Designing a minibinder against a bacterial tRNA-specific adenosine deaminase

The target is tRNA-specific adenosine deaminase from Bacteria; the sequence may be one domain of it.

Target sequence: MDHTWMGEALREAEQALRMGDVPIGAVVVKDGRIIGRGRNEIERRGAATAHAEMLALEEAFRHIGDWRLDGCAVYCTVEPCHMCFGACYHSRVARVVYGARAPRSGACGSRGDLREARLFNHDIEVLGAVREEESVRLLQEFFRGVRSANTPRRDARAG

Starting binder, 92 residues: SEEEERDEELLEQLRELLEELRAMVEGPDASPAAMQEMQARYERMLSALGTIGEPMAEQAEELIDEIDVVGFEAMYGDHDLMREFIEAARRN

Backbone model:
């Protein structure tokens, strides 16, 4: 099931890639259904908080009609930062699953682990490295595409 | 030949950059200035790649793919640095 839902987060990341955005995607799942979707929109919205996880959570709140997301899992193609993981805590999210690590900003075990602060009255289960290589490939494709758009490409065989 | 020696030196510079970038990712916080200097070094190396010879071109492409991901990981979380990193890639 985690691979299936991460596949949906990766599809959101792929849509961002097609739009020329940084390819990070997220979904919120409850009872075998996607109740929120998001992708990175920081530049598009001009908003530092417009992370894939935050947008997916906002849609989930609207779907449920409540700020409480008990029994929900969040899937994100890149490890959540402290802001997004904190939002998961305030929302009572039960589980967070991520793809690629975020060594400098990740709050789920890389830069730090927000769970260790013991600031909340519930636990969030965390699982990382789910379909990580696909997240990495999308990032690579993004940079290749950015270079192709502005500078003549150097082909190894064609010159 | 001189061209082959230049290409080999460029590949070595890319490998050194990758190792330094990995150390910055896994180590203590790097200053914004250190990150900006790393970006400038990478951009100069990318500009130089326009003439790299076929025997080494595949290795260069693999290093660039890896540096792009590790660089993204290093800059992610700082929107100004990330924007600059993407813009440098856009120029090259």
């Amino acid at each position: 099931m985690d691979h299936t839902w991460m596949g949906e987060a990766l599809r959101e990341a792929e849509q961002a890639l097609r739009m020329g955005d940084v390819p990070i995607g997220a979904v919120v799942v409850k009872d075998g259904r996607i109740i929120g979707r998001g992708r990175n929109e920081i530049e598009r919205r001009g908003a530092a908080t417009a992370h894939a996880e935050m947008l997916a959570l906002e849609e989930a709140f609207r779907h449920i009609g409540d700020w409480r997301l008990d029994g929900c899992a969040v899937y994100c193609t890149v490890e959540p930062c402290h802001m997004c993981f904190g939002a998961c805590y305030h929302s009572r999210v039960a589980r967070v699953v991520y793809g690629a690590r975020a060594p400098r900003s990740g709050a789920c075990g890389s830069r730090g682990d927000l769970r260790e602060a013991r600031l909340f009255n519930h636990d969030i289960e965390v699982l990382g490295a789910v379909r990580e290589e696909e997240s990495v490939r999308l990032l690579q494709e993004f940079f290749r595409g950015v270079r192709s758009a502005n500078t003549p490409r150097r082909d190894a065989r064609a010159g | 030949s001189e061209e082959e020696e230049r290409d080999e030196e460029l590949l070595e510079q890319l490998r050194e950059l990758l190792e330094e970038l990995r150390a910055m990712v896994e180590g203590p916080d790097a200053s914004p200035a250190a990150m900006q200097e790393m970006q400038a070094r990478y951009e100069r190396m990318l500009s130089a790649l326009g003439t790299i010879g076929e025997p080494m071109a595949e290795q260069a492409e693999e290093l660039i793919d890896e540096i792009d991901v590790v660089g993204f990981e290093a800059m992610y979380g700082d929107h100004d640095l990330m924007r600059e990193f993407i813009e440098a890639a856009r120029r090259n």

All structures and effects described here are computed by a structure prediction model, not measured, and real binding may differ.

1. The first design makes two changes to the starting binder, which serves as the first reference: M24->F in helix 1 and I86->E in helix 4. Together they are predicted to be strongly deleterious, so the reference stays. In the reference, M24 makes a backbone H-bond to target R104, and I86 packs against target F142 and F143. With the changes, the model finds no reliable placement for the binder. A likely reason is that E86 brings a charge to a greasy, aromatic patch.

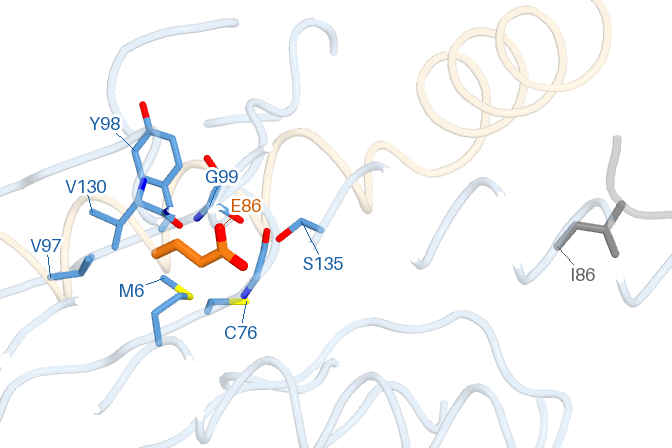
Close-up of I86->E, old side chain gray, new one orange and target residues blue, including C76, Y98 and V130. Each close-up shows one of several predicted models, with close polar atoms joined by dashes; the description keeps to bonds found in a majority of the models.

2. Three changes come together here: R6->E in helix 1, A30->N in a loop and Y76->E in helix 3. The set is predicted to be strongly beneficial and becomes the new reference. Residue 6 has no steady contact before or after, and residue 30 only grazes the target's arginines. Y76 sits against target I24 and V78; E76 instead packs on A102 and R104 and H-bonds to S105 and to the backbone of R104 and S105. An acidic side chain plausibly suits this polar, basic loop, though the gain belongs to the set.

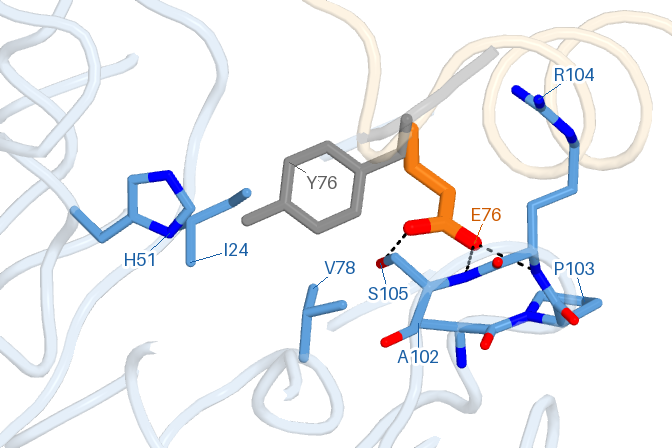
Close-up of Y76->E, with target residues including I24, V78, A102, R104 and S105.

3. The next design carries T51->E at the end of helix 2 and D65->Y in helix 3. It is expected to hurt badly, and the reference is kept. Residue 51 holds its backbone H-bond to target R157 either way. D65 forms a salt bridge with target R144 and a backbone H-bond to Q140. Y65 still packs on both residues and H-bonds to R144, but a neutral tyrosine cannot replace the lost charge pairing, which may explain part of the drop.

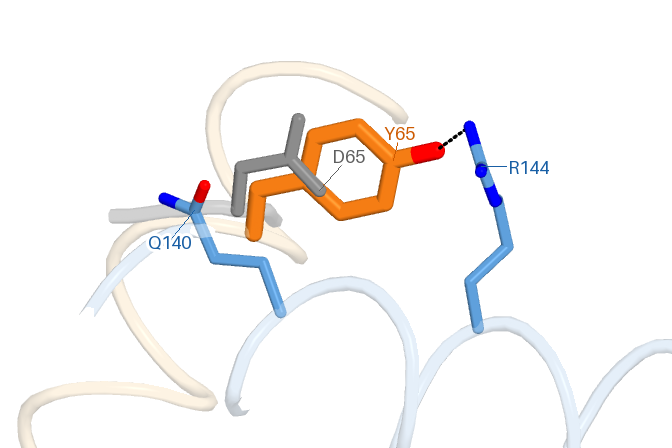
Close-up of D65->Y, with target residues Q140 and R144.

4. In helix 1, D7->Q and V25->I are tried together. The pair is predicted to destabilize the complex, by a plain margin rather than a huge one, and is not carried forward. D7 has a salt bridge with target R157 that Q7, being uncharged, cannot make. I25 stays packed on target P103 and gains a backbone H-bond to R111, but loses its packing on R104. The salt bridge from binder E61 to target R154 also disappears. Lost charge pairing is the likeliest reason.

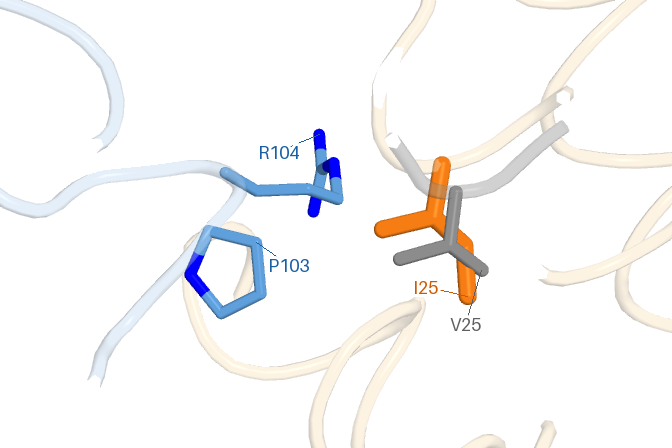
Close-up of V25->I, with target residues P103 and R104.

5. Helix 3 receives E61->L and D68->N. This design is predicted to be strongly deleterious, and the reference is unchanged. E61 forms salt bridges with target R144 and R154; D68 forms one with R147 while packing on F143. After the changes, the binder has no dependable modelled position. Both replacements remove a negative charge that faces arginines, which probably matters, but the two effects cannot be separated.

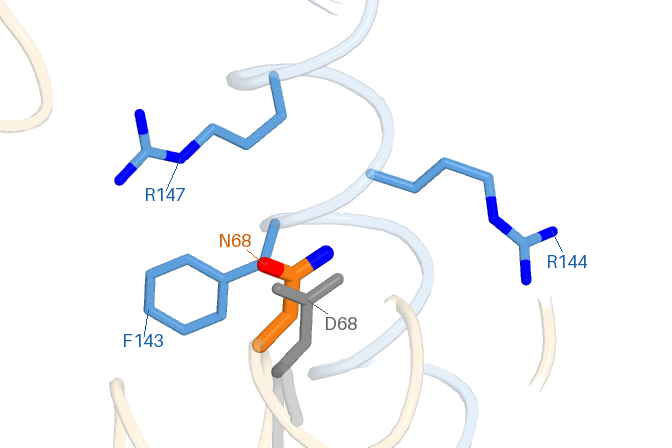
Close-up of D68->N, with target residues F143, R144 and R147.

6. Two neighbors in helix 3 change: E73->D and A74->P. The pair is expected to hurt severely, so the reference stands. The binder settles in a shifted pose. D73 leaves target P103 for R104, P74 loses the backbone H-bond that A74 makes to R104, and the salt bridge between binder E26 and target R101 is gone. Proline fits poorly inside a helix, a plausible cause of the shift.

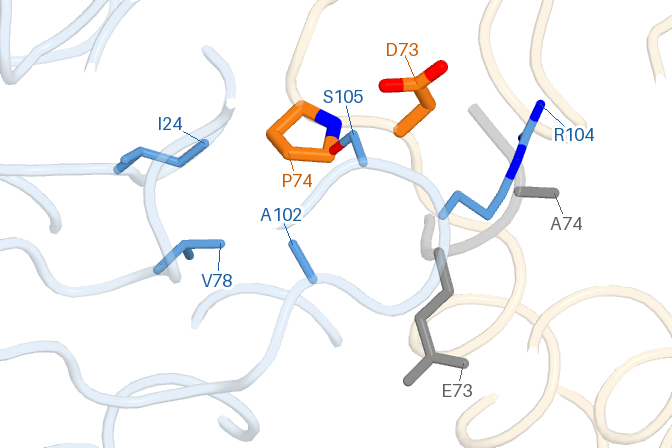
Close-up of E73->D and A74->P, with target residues I24, V78, A102, R104 and S105.

7. This design combines T51->E and G53->K, around the turn after helix 2, with A74->P in helix 3. It is predicted to destabilize the complex strongly and is set aside. In the reference, T51 makes a backbone H-bond to target R157, G53 lies lightly against R154 and R157, and A74 makes a backbone H-bond to R104. None of these survives in a trustworthy pose. K53 would put a positive charge beside two arginines, and P74 would strain its helix; either could contribute.

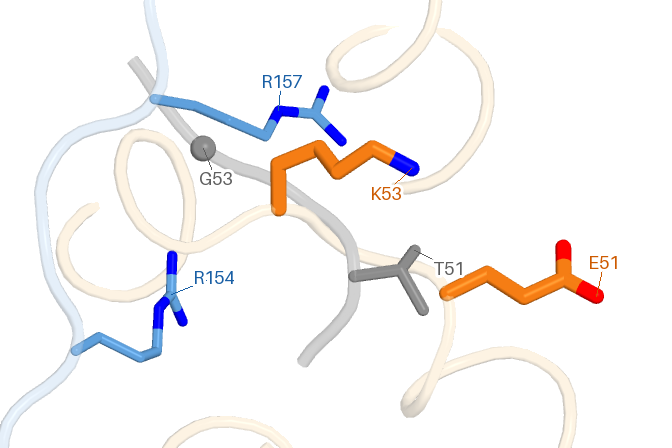
Close-up of T51->E and G53->K, with target residues R154 and R157.

8. Now E61->Q and D68->M in helix 3 join A89->Q in helix 4. The trio is predicted to be strongly deleterious; the reference remains. E61 and D68 provide salt bridges to target R144, R154 and R147, while the small A89 packs on F143. The model cannot place the altered binder with any certainty. Losing two acidic side chains opposite arginines is a reasonable explanation, with the share due to Q89 unknown.

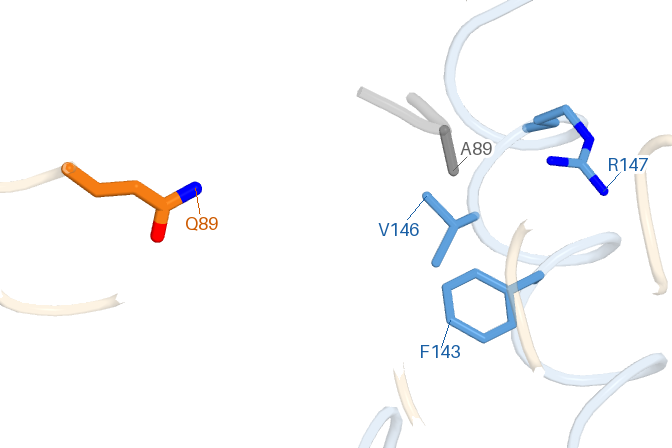
Close-up of A89->Q, with target residues F143, V146 and R147.

9. N30->A in the loop after helix 1, which restores the starting residue, is paired with A74->L in helix 3. The pair is predicted to be beneficial, and this design becomes the reference. L74 gives up the backbone H-bond to target R104 and only brushes that residue. Binder F72 also loses packing on I24 and V78. In exchange, G27 gains a backbone H-bond to R104, and D29 gains salt bridges with R104 and R111. The new charge pairing may outweigh the losses.

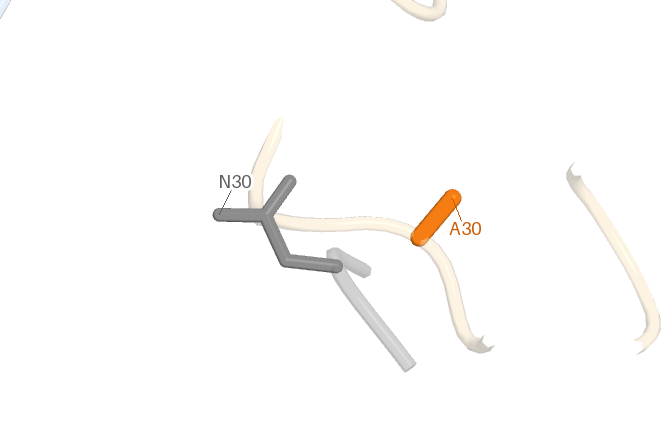
Close-up of N30->A, with no target residue near enough to be drawn.

10. Y42->K in helix 2 and D68->G in helix 3 are changed together. The outcome is expected to be much worse, and the reference does not move. Y42 lies loosely near target F143 and R147, while D68 packs on F143 and forms a salt bridge with R147. The modelled placement is no longer reliable. Near R147, the pair adds a positive charge and removes a negative one, which should favor repulsion.

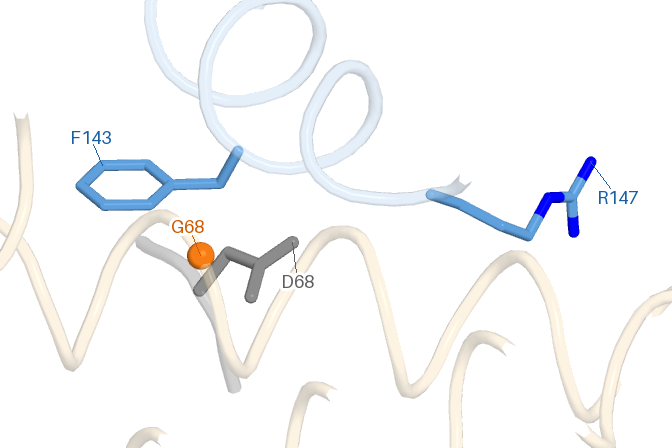
Close-up of D68->G, with target residues F143 and R147.

11. V25->A in helix 1 is combined with I86->E in helix 4. This is predicted to be strongly deleterious, leaving the reference in place. V25 packs on target P103, and I86 on F142 and F143. The altered binder has no well-defined pose. Alanine offers less surface to P103, and glutamate is a poor match for two phenylalanines; the second mismatch looks the more serious, though this design does not isolate it.

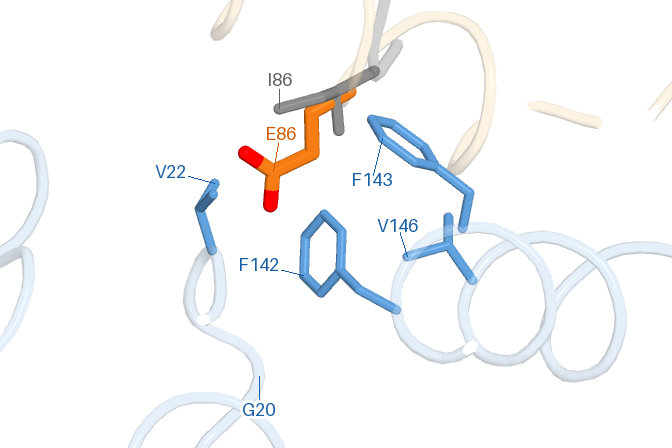
Close-up of I86->E, with target residues G20, V22, F142, F143 and V146.

12. Here the changes are A30->V in the loop after helix 1 and L46->Y in helix 2. They are predicted to destabilize the complex strongly, so the reference is retained. Yet V30 grazes target R104 just as A30 does, and Y46 packs on R147 as L46 does. The one notable loss is the packing of binder I86 on F143. These contacts do not really explain so large a drop.

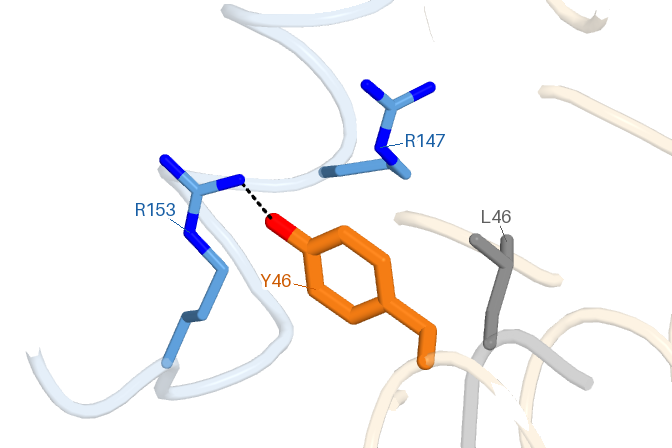
Close-up of L46->Y, with target residues R147 and R153.

13. At the end of helix 1, M24->G and V25->Y change side by side. The design is expected to hurt greatly and is dropped. Y25 still packs on target P103, while G24 loses the light touch M24 has on R104. Nearby, G27 loses its backbone H-bond to R104 and D29 its salt bridge with R104. Glycine's flexibility may loosen this segment, but the bulkier Y25 could equally be involved.

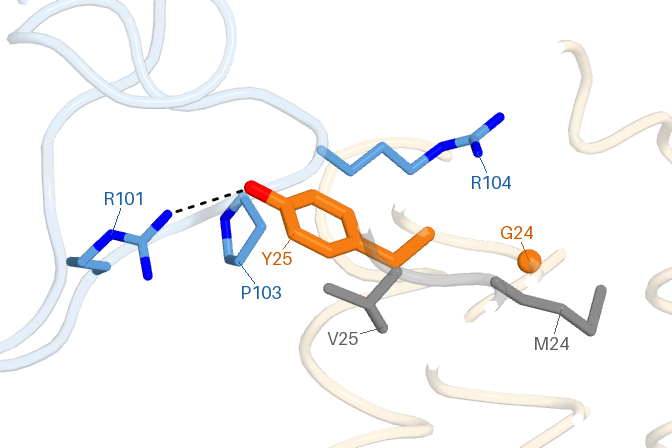
Close-up of M24->G and V25->Y, with target residues R101, P103 and R104.

14. Helix 2 takes both changes in this design, Q36->R and G50->Q. They are predicted to stabilize the complex, and the result is the new reference. R36, like Q36, has no steady contact with the target, and Q50 only skims R154 and A156. Elsewhere, binder Y42 gains an H-bond to target R147, and M82 packs on F143. Since glycine tends to weaken helices, Q50 may help by firming this one.

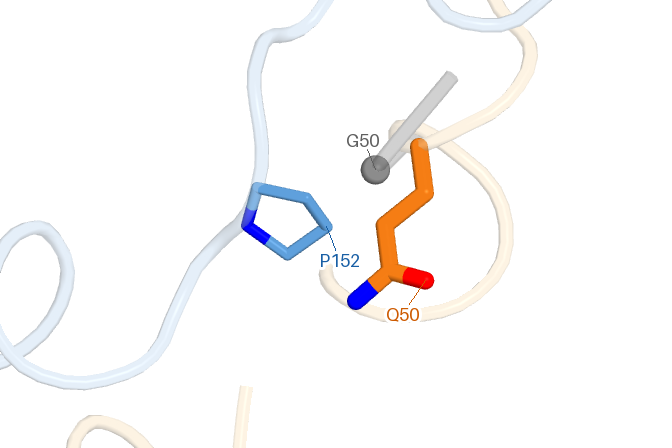
Close-up of G50->Q, with target residue P152.

15. E73->Y in helix 3 is tested alongside I86->L in helix 4. The pair is predicted to be strongly deleterious, and the reference holds. Y73 still packs on target P103, but the whole pose shifts. I86 packs on F142, F143 and V146; L86 keeps only F142 of these and moves onto D21 and V22. V25 also loses its packing on P103. Even a greasy-for-greasy swap may therefore fit poorly here, unless the loss of E73's charge is to blame.

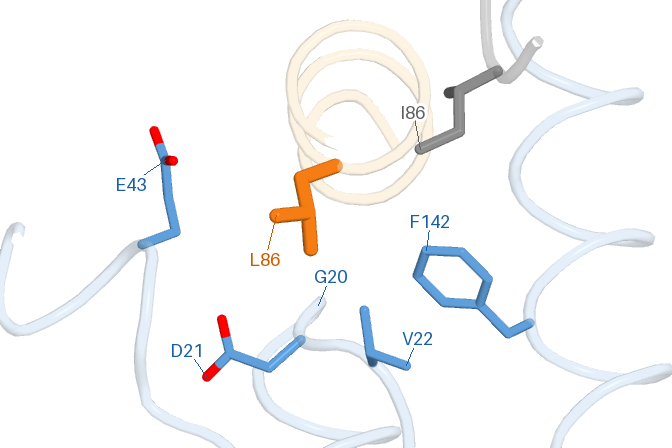
Close-up of I86->L, with target residues G20, D21, V22, E43 and F142.

16. E3->N in helix 1 and A89->Q in helix 4 form the next pair. It is predicted to be neutral, so the reference is not replaced. N3 loses a faint contact with target R157. Q89 packs on F143 and H-bonds to R147, where A89 makes only light contact. Against that, Y42 loses its H-bond to R147 and I86 its packing on F143. The gains and losses appear to cancel.

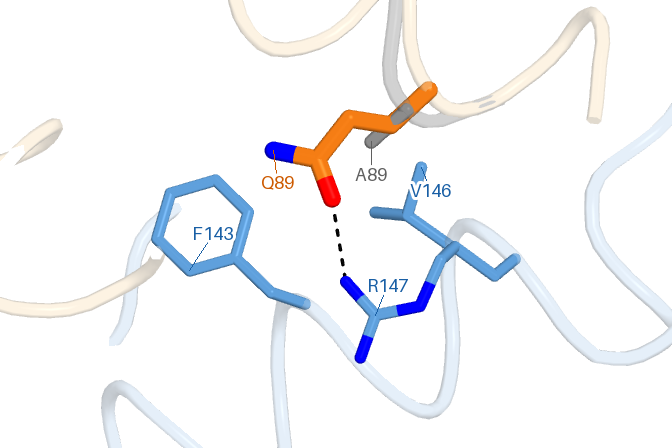
Close-up of A89->Q, with target residues F143, V146 and R147.

17. Both changes fall in helix 3: E54->Q and L74->H. Together they are expected to be strongly harmful, and the reference stays as it is. Residue 54 has no steady contact in either version. H74 makes a backbone H-bond to target R104 where L74 has only a glancing touch, but E76 loses its packing on R104. The contacts give no clear reason for the size of the drop.

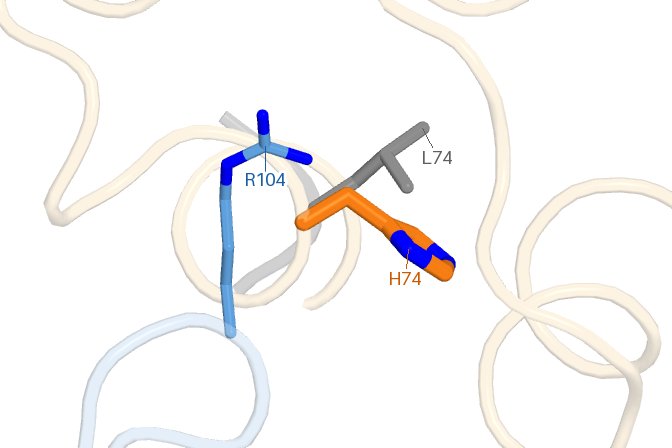
Close-up of L74->H, with target residue R104.

The overall best is therefore the design from paragraph 14, predicted to be far better than the starting binder.

Final binder: SEEEEEDEELLEQLRELLEELRAMVEGPDASPAAMREMQARYERMLSALQTIGEPMAEQAEELIDEIDVVGFELMEGDHDLMREFIEAARRN

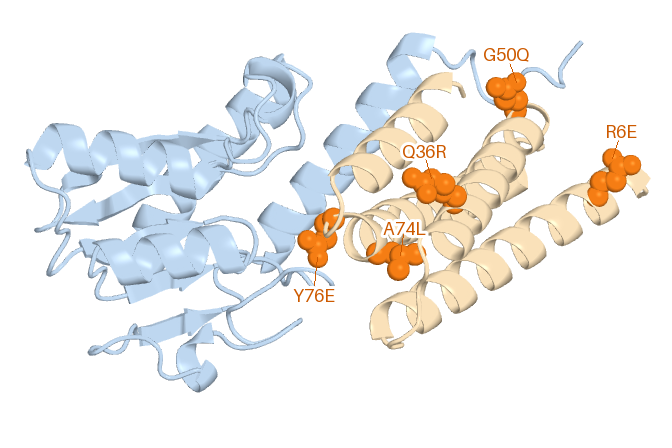
The whole final complex, target pale blue and binder pale orange, with side chains that differ from the start as orange spheres.

What does this target want from a binder? The predictions favor acidic side chains facing its many arginines. Binder D7, E26, E61, D65 and D68 pair with target R157, R101, R154, R144 and R147. Every change tried at 7, 61, 65 or 68 comes out worse, though always with a partner change. E76 suits the loop at R104 and S105, arriving as part of a strongly favorable set.

The greasy patch of F142, F143 and V146 favors I86: glutamate and leucine there both accompany large losses. V25 against P103 is also best kept, since isoleucine, alanine and tyrosine all appear in worse designs. E73 looks similarly sensitive, with both aspartate and tyrosine coinciding with a shifted pose.

At position 74, leucine appears in a better design, while proline and histidine appear in much worse ones. The backbone H-bond to R104 is not a reliable guide there: leucine lacks it and histidine has it. Position 89 seems more tolerant, as glutamine is neutral in one pairing.

The predictions advise against removing acids that face arginines, adding positive charge near R147 or R154, putting charge against the phenylalanines, and placing proline within helix 3. Because changes were always made together, each lesson about a single position remains tentative.